The starting design was a nanobody directed against a DUF1820 family protein from Marinicella.

Target sequence: MKTKSLYRINYITNADVYELYAQSVSSQDMLGFITLSDLLFEVNTQVVIDPVEERLKTEFEGVKTLHIPLHNVLKIEEVEQKQSCKIKALKAHNNITTLSPQPGTKP

Starting nanobody: QVQLQESGGGLVQAGGSLRLSCAASGSTSGILHMGWYRQAPGKQRELVAVIDSGSIKYADSVKGRFTISRDNAKNTVYLQMDSLRPEDTAVYYCNALQRTRGYTIYWGQGTQVTVSS

The two are predicted to dock like this:
Amino acid sequence: MKTKSLYRINYITNADVYELYAQSVSSQDMLGFITLSDLLFEVNTQVVIDPVEERLKTEFEGVKTLHIPLHNVLKIEEVEQKQSCKIKALKAHNNITTLSPQPGTKP
Amino acid sequence: QVQLQESGGGLVQAGGSLRLSCAASGSTSGILHMGWYRQAPGKQRELVAVIDSGSIKYADSVKGRFTISRDNAKNTVYLQMDSLRPEDTAVYYCNALQRTRGYTIYWGQGTQVTVSS
Repeated sequence: MKTKSLYRINYITNADVYELYAQSVSSQDMLGFITLSDLLFEVNTQVVIDPVEERLKTEFEGVKTLHIPLHNVLKIEEVEQKQSCKIKALKAHNNITTLSPQPGTKP
Repeated sequence: QVQLQESGGGLVQAGGSLRLSCAASGSTSGILHMGWYRQAPGKQRELVAVIDSGSIKYADSVKGRFTISRDNAKNTVYLQMDSLRPEDTAVYYCNALQRTRGYTIYWGQGTQVTVSS
């Protein structure tokens, strides 16, 4: 009945922002964390290989679940279609919005 | 959209107590859990306590001193802070996670807690 959902998650790790795709997101496996399962990495058989996605596929090889502290999660979107996973430098992602210690009164 | 309103912060001497409140208003259906985080100057935001319908988790540094509770009818979460220490000084943020077209994360504006020695 229900088709399997697809989620795009952006989160902070070290000095980078990872954009990953997963088919399952849960808040109840570990309180204070978002848990991702069924991570998706596209295997591209075309001429061009996305080196960022290949790096991420290798980094998460064998990972069944990924627990991300909620305060490191920037965005969780339910999407229709997978795109390539991404890594962005935190400064570039955060440069126009602050992830400084200051609380945001606005977005 | 959900709005979170914190209250109860202030200045208190070490050993004292404060009670923080956070009320959620707006389109509150689908809220899965609520919690408290804190951020001291120059440090990253850290979990203090989180509560859902049947479970509670505390940071180790506050266990036995802080108590989180929730009034589901009012969509309000409380943090009773006893035996306060200067290292508890921080801005305390209320947080809520809501199941929407995915998940939406809400943060309050924060309330300052200052514990003088």

All structures and binding outcomes here were predicted computationally, not measured. Residues are numbered sequentially along each chain, not by an antibody scheme.

The nanobody's CDR3 lay against the target's strands. Its Tyr103 met target Val25 and Ile76, its Arg99 reached Tyr7 and Glu78, and its Ile105 rested on Leu70 and Val73. From CDR2, Val50, Asp52 and Lys57 gathered around the target loop residue Leu31, while framework residues Tyr37, Arg45 and Trp107 held the target's helical His71.

## Trial 1: positions 103 and 105

Together, p.Tyr103Trp and p.Ile105Tyr were predicted to destabilize the complex greatly. Both put larger rings where CDR3 had fitted against aliphatic target side chains. No reliable pose emerged, so crowding is only a possible explanation.

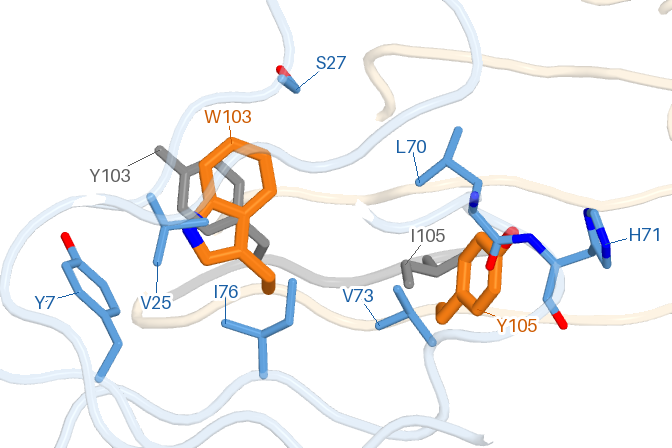
The p.Tyr103Trp and p.Ile105Tyr sites, with old side chains gray, new ones orange, and target residues including Val25, Leu70 and Ile76 blue. The close-ups each come from a single predicted structure, whose polar contacts are dashed; the discussion ignores those that don't recur across predictions.

## Trial 2: positions 99 and 103

With p.Arg99Met and p.Tyr103Asn, predicted binding was much weaker, and the nanobody's placement became uncertain. Methionine cannot reproduce arginine's salt bridge to target Glu78, and asparagine lacks the ring that covered target Val25 and Ile76. Either loss could have mattered.

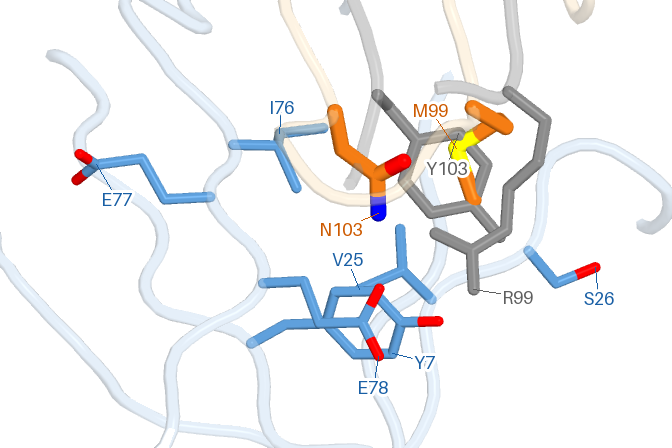
Mutations p.Arg99Met and p.Tyr103Asn near target Tyr7, Val25, Ile76 and Glu78.

## Trial 3: positions 102 and 105

Combining p.Gly102Ile with p.Ile105Leu made the modelled interaction far weaker. One added bulk at a CDR3 glycine, and the other reshaped the side chain resting on target Leu70 and Val73. No dependable pose remained, and their effects could not be separated.

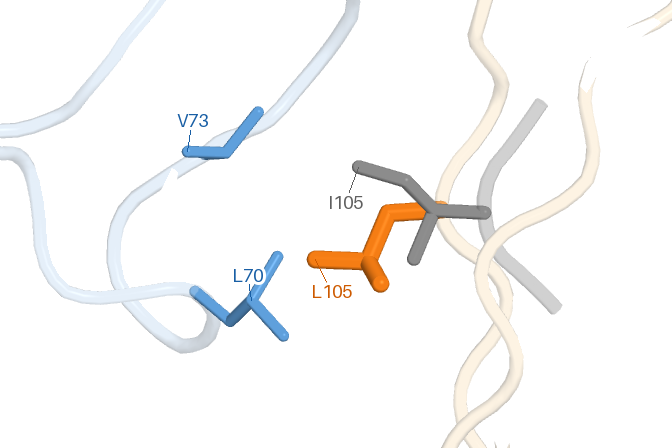
The p.Ile105Leu site beside target Leu70 and Val73.

## Trial 4: position 102

The p.Gly102Arg variant was expected to be a weaker binder. Glycine had only grazed target Tyr7, Ile76 and Glu78. Despite that nearby negative charge, arginine gave no convincing pose, perhaps because the loop needs glycine's small size or backbone freedom.

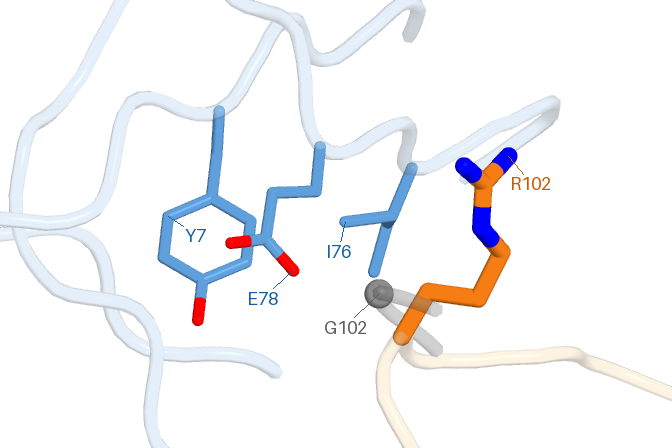
Mutation p.Gly102Arg with target Tyr7, Ile76 and Glu78.

## Trial 5: position 32

In CDR1, p.Leu32Val left predicted binding about the same. Both side chains only brushed target Ser27, so trimming probably gave up little. Binder Tyr103 gained contact with that serine, but the starting design remained the parent.

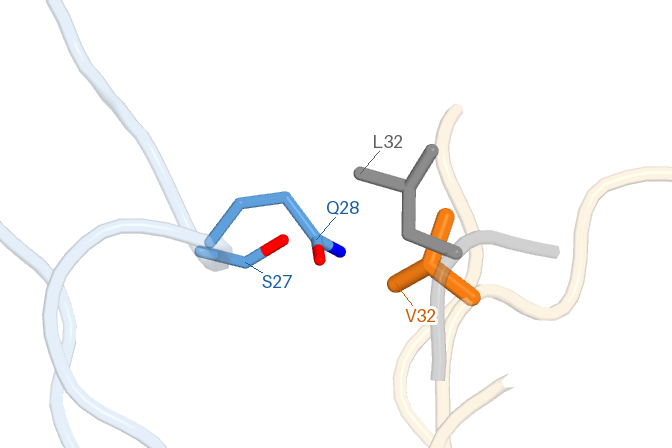
The p.Leu32Val site near target Ser27 and Gln28.

## Trial 6: positions 50 and 105

The pair p.Val50Ile and p.Ile105Pro was predicted to stabilize the complex, and both were carried forward. Ile50 kept the contact with target Leu31 while offering more nonpolar surface. Position 105 moved from target Leu70 and Val73 to Val73 and Leu74. Proline may also have stiffened CDR3, though neither mutation was tested alone.

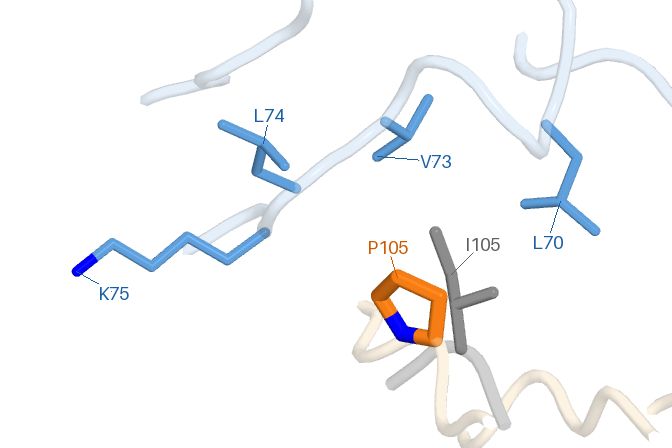
Mutation p.Ile105Pro among target Leu70, Val73, Leu74 and Lys75.

## Trial 7: positions 50 and 95

The modelled interaction got weaker with p.Ile50Val and p.Asn95Asp. Position 50 still met target Leu31, and position 95 still skimmed target Leu70. The contacts did not explain the result, though a smaller hydrophobe or a charge beside leucine could be costly.

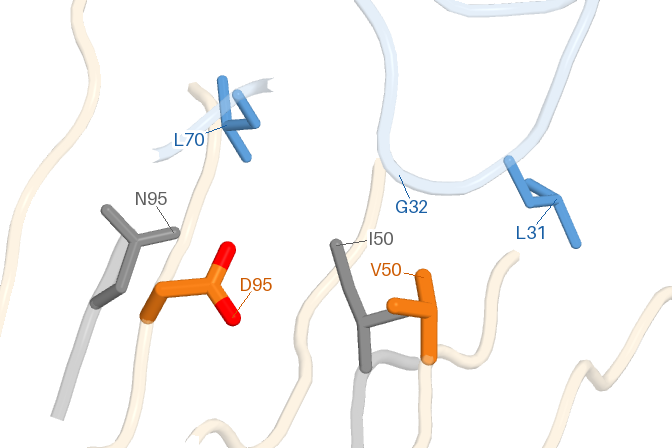
Mutations p.Ile50Val and p.Asn95Asp with target Leu31, Gly32 and Leu70.

## Trial 8: position 55

In CDR2, p.Ser55Ile was predicted to destabilize the complex. Isoleucine settled against target Leu31, which serine had scarcely reached. Such a hydrophobic pairing usually looks favorable, so the contacts left this loss unexplained.

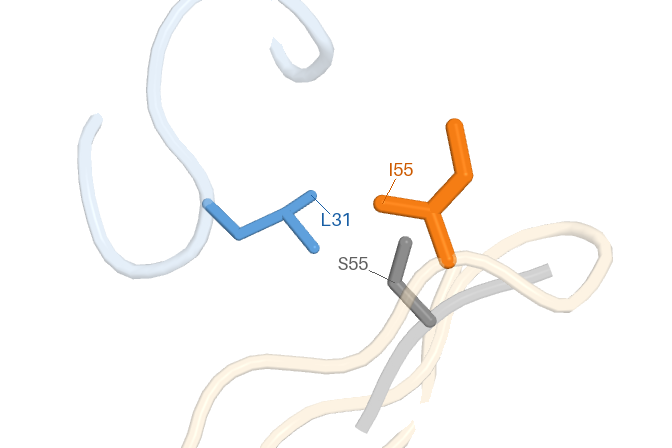
The p.Ser55Ile site beside target Leu31.

## Trial 9: position 99

Predicted binding was stronger with p.Arg99Lys, which joined the parent. By this stage Arg99 hydrogen-bonded to target Tyr7 but no longer paired with Glu78. Lysine kept the positive charge, lost the hydrogen bond and only grazed Tyr7, so direct contacts did not account for the gain.

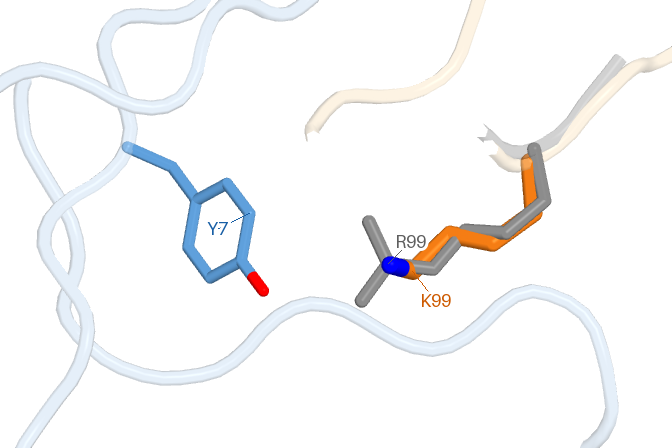
Mutation p.Arg99Lys next to target Tyr7.

## Trial 10: positions 33 and 105

A variant carrying p.His33Phe and p.Pro105Trp was expected to be a much weaker binder. His33 had lightly touched target Ser27, Leu31 and Leu70, while Pro105 sat on Val73 and Leu74. The larger rings may not have fitted, but there was no trustworthy pose to confirm this.

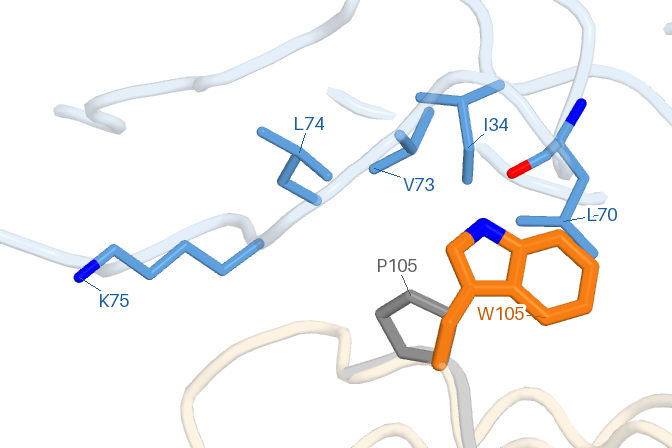
Mutation p.Pro105Trp, overlaid on the parent's pose, near target Leu70, Val73 and Leu74.

## Trial 11: position 32

On its own, p.Leu32Tyr sharply weakened the modelled interaction and left the pose unresolved. Leucine had made only glancing contact with target Ser27. Since valine was tolerated here, tyrosine's bulk or polarity may have disturbed CDR1.

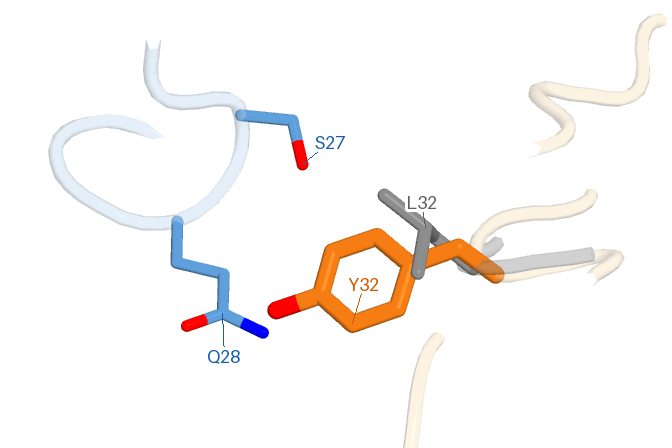
Mutation p.Leu32Tyr, placed on the parent's pose, beside target Ser27 and Gln28.

## Trial 12: positions 97 and 103

Introducing p.Leu97Phe with p.Tyr103Phe was predicted to destabilize the complex severely. Phe97 pressed against target Ser27, Ile34 and Leu70, which leucine had only brushed. Phe103 kept its packing and its backbone bond to target Ile76 but, lacking a hydroxyl, lost the hydrogen bond to the Val25 backbone. That loss is a plausible cause, as is crowding at position 97.

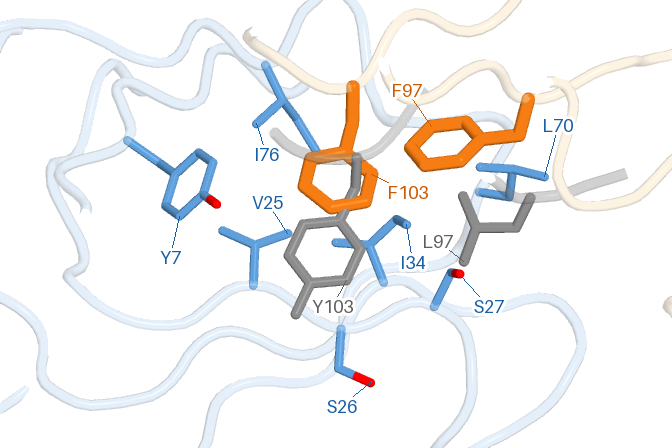
Mutations p.Leu97Phe and p.Tyr103Phe among target Val25, Ser27, Ile34, Leu70 and Ile76.

## Trial 13: position 33

The modelled interaction got stronger with p.His33Ser, and this variant became the parent. Histidine had skimmed target Ser27, Leu31 and Leu70, whereas serine made no lasting contact. Removing a ring that contributed little may have let its neighbors settle better.

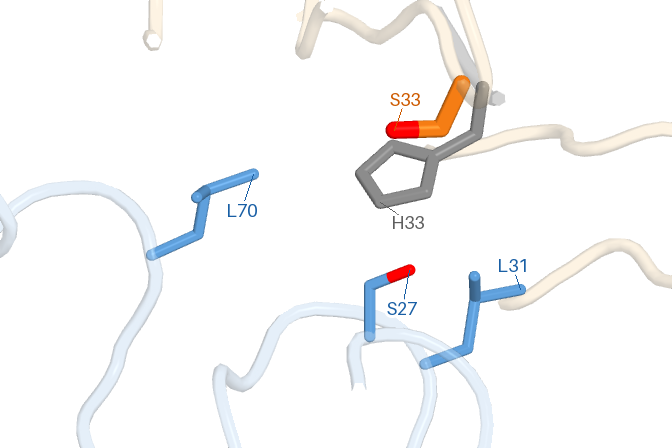
The p.His33Ser site with target Ser27, Leu31 and Leu70.

## Trial 14: position 56

Predicted binding was essentially unchanged by p.Ile56Phe, which was not kept. Both side chains stayed at the fringe of target Leu31, so the ring apparently found nothing more to grip.

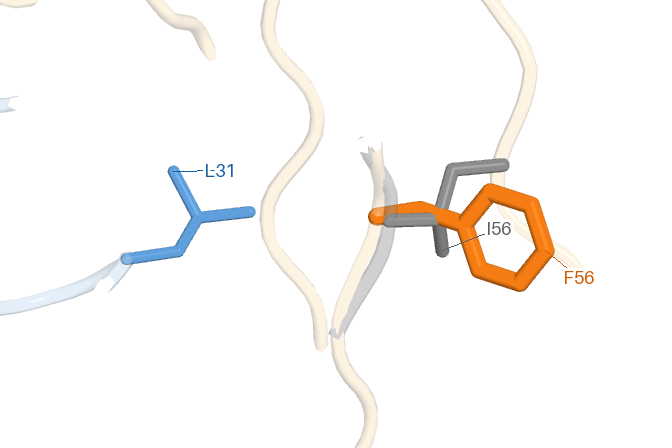
Mutation p.Ile56Phe near target Leu31, with the parent overlaid on the new pose.

## Trial 15: position 103

Tested alone, p.Tyr103Asn made predicted binding far weaker, with no reliable placement. Tyrosine had lain against target Val25 and Ile76 and hydrogen-bonded to the backbone of each. Asparagine is probably too short and polar to replace the ring and its hydroxyl.

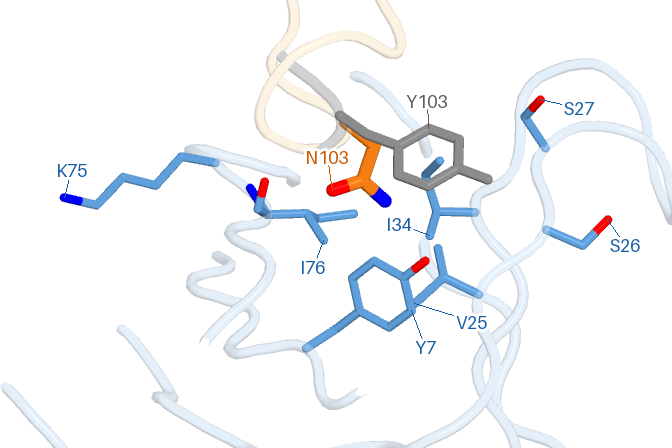
Mutation p.Tyr103Asn, set on the parent's pose, among target Tyr7, Val25 and Ile76.

## Trial 16: position 102

The mutation p.Gly102Trp was predicted to destabilize the complex greatly. Glycine had just reached the target strand at Ile76, Glu77 and Glu78, and with tryptophan the pose became uncertain. As with arginine, limited room or backbone strain is a reasonable inference.

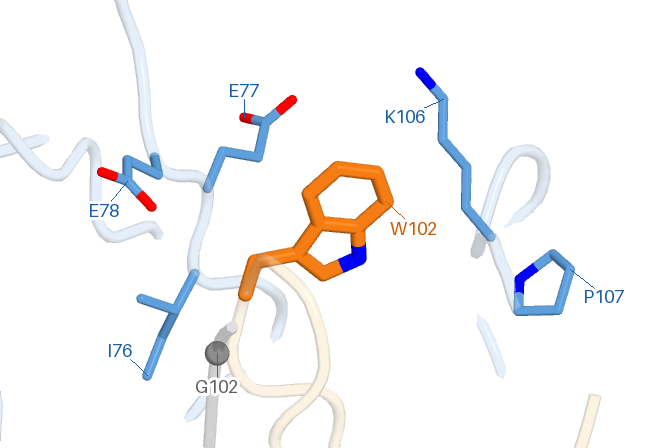
The p.Gly102Trp site near target Ile76, Glu77 and Glu78.

## Trial 17: positions 50 and 105

With p.Ile50Val and p.Pro105Val, the nanobody was expected to be a far weaker binder. Val50 still met target Leu31, while Val105 kept target Val73 but lost Leu74. The pose shifted, bringing binder Leu97 onto target Ile34. Proline may have helped seat the loop, although position 50 could also have contributed.

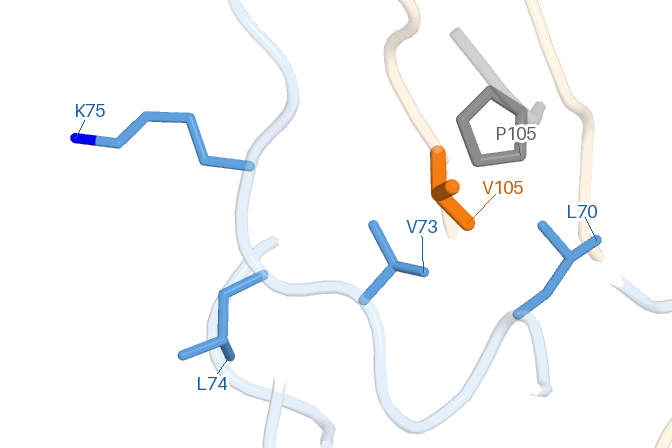
Mutation p.Pro105Val beside target Leu70, Val73 and Leu74.

## Trial 18: positions 57 and 101

After p.Lys57Arg and p.Arg101Leu, the modelled interaction was much weaker. Binder Lys57 had rested on target Leu31 and hydrogen-bonded to its backbone, while Arg101 formed a salt bridge with target Glu78. The variant docked differently. Its Arg57 paired with target Glu54 but lay near the like charge of the target's own Lys57, and its Leu101 only grazed target Ala89 and Ala92. Losing either original anchor might have prompted the move.

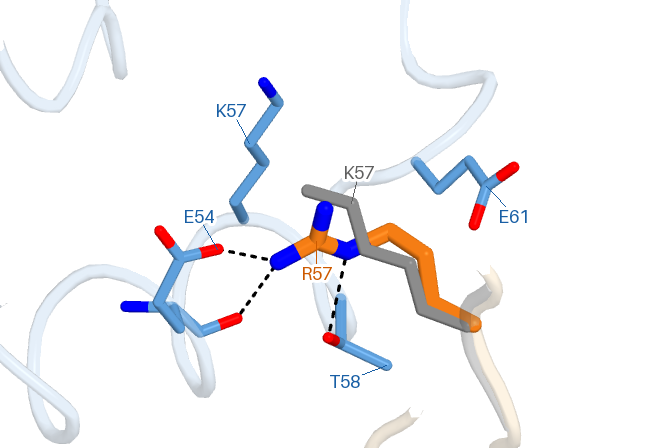
Mutation p.Lys57Arg with target Glu54, Lys57, Thr58 and Glu61, the parent overlaid on the new pose.

## What this target wants

The best design came from trial 13 and carried p.His33Ser, p.Val50Ile, p.Arg99Lys and p.Ile105Pro. Its interface was confidently modelled, and its predicted binding was far stronger than the starting design's.

Final nanobody: QVQLQESGGGLVQAGGSLRLSCAASGSTSGILSMGWYRQAPGKQRELVAIIDSGSIKYADSVKGRFTISRDNAKNTVYLQMDSLRPEDTAVYYCNALQKTRGYTPYWGQGTQVTVSS

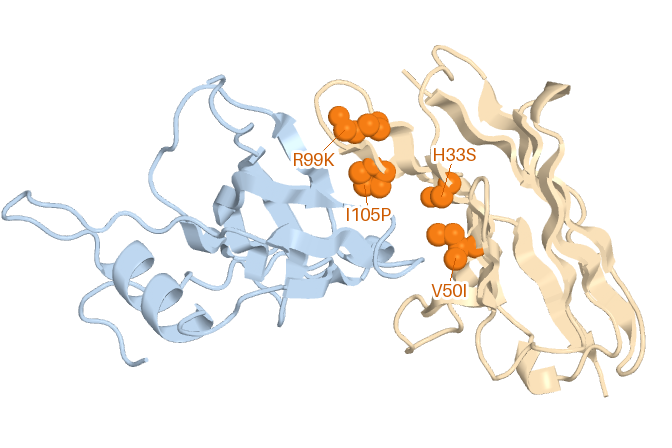
The final complex, with the target pale blue, the binder pale orange and side chains that differ from the start as orange spheres.

The predictions favored a CDR3 closely fitted to the target's strands: tyrosine at 103 against target Val25 and Ile76, glycine at 102, proline at 105 on target Val73 and Leu74, and arginine at 101 opposite target Glu78. Binder Ile50, Asp52 and Lys57 surrounded target Leu31, Leu97 met target Leu70, and the aromatic Tyr37 and Trp107 held target His71. Of these, only Tyr103 and Gly102 were tested by single mutations.

At the margins, the predictions favored a small serine at binder position 33, lysine over arginine at 99, serine over isoleucine at 55, and a modest aliphatic residue at 32. The main things to avoid were removing the Tyr103 ring and adding bulk in CDR1 or CDR3. No variant that introduced a larger aromatic side chain improved predicted binding.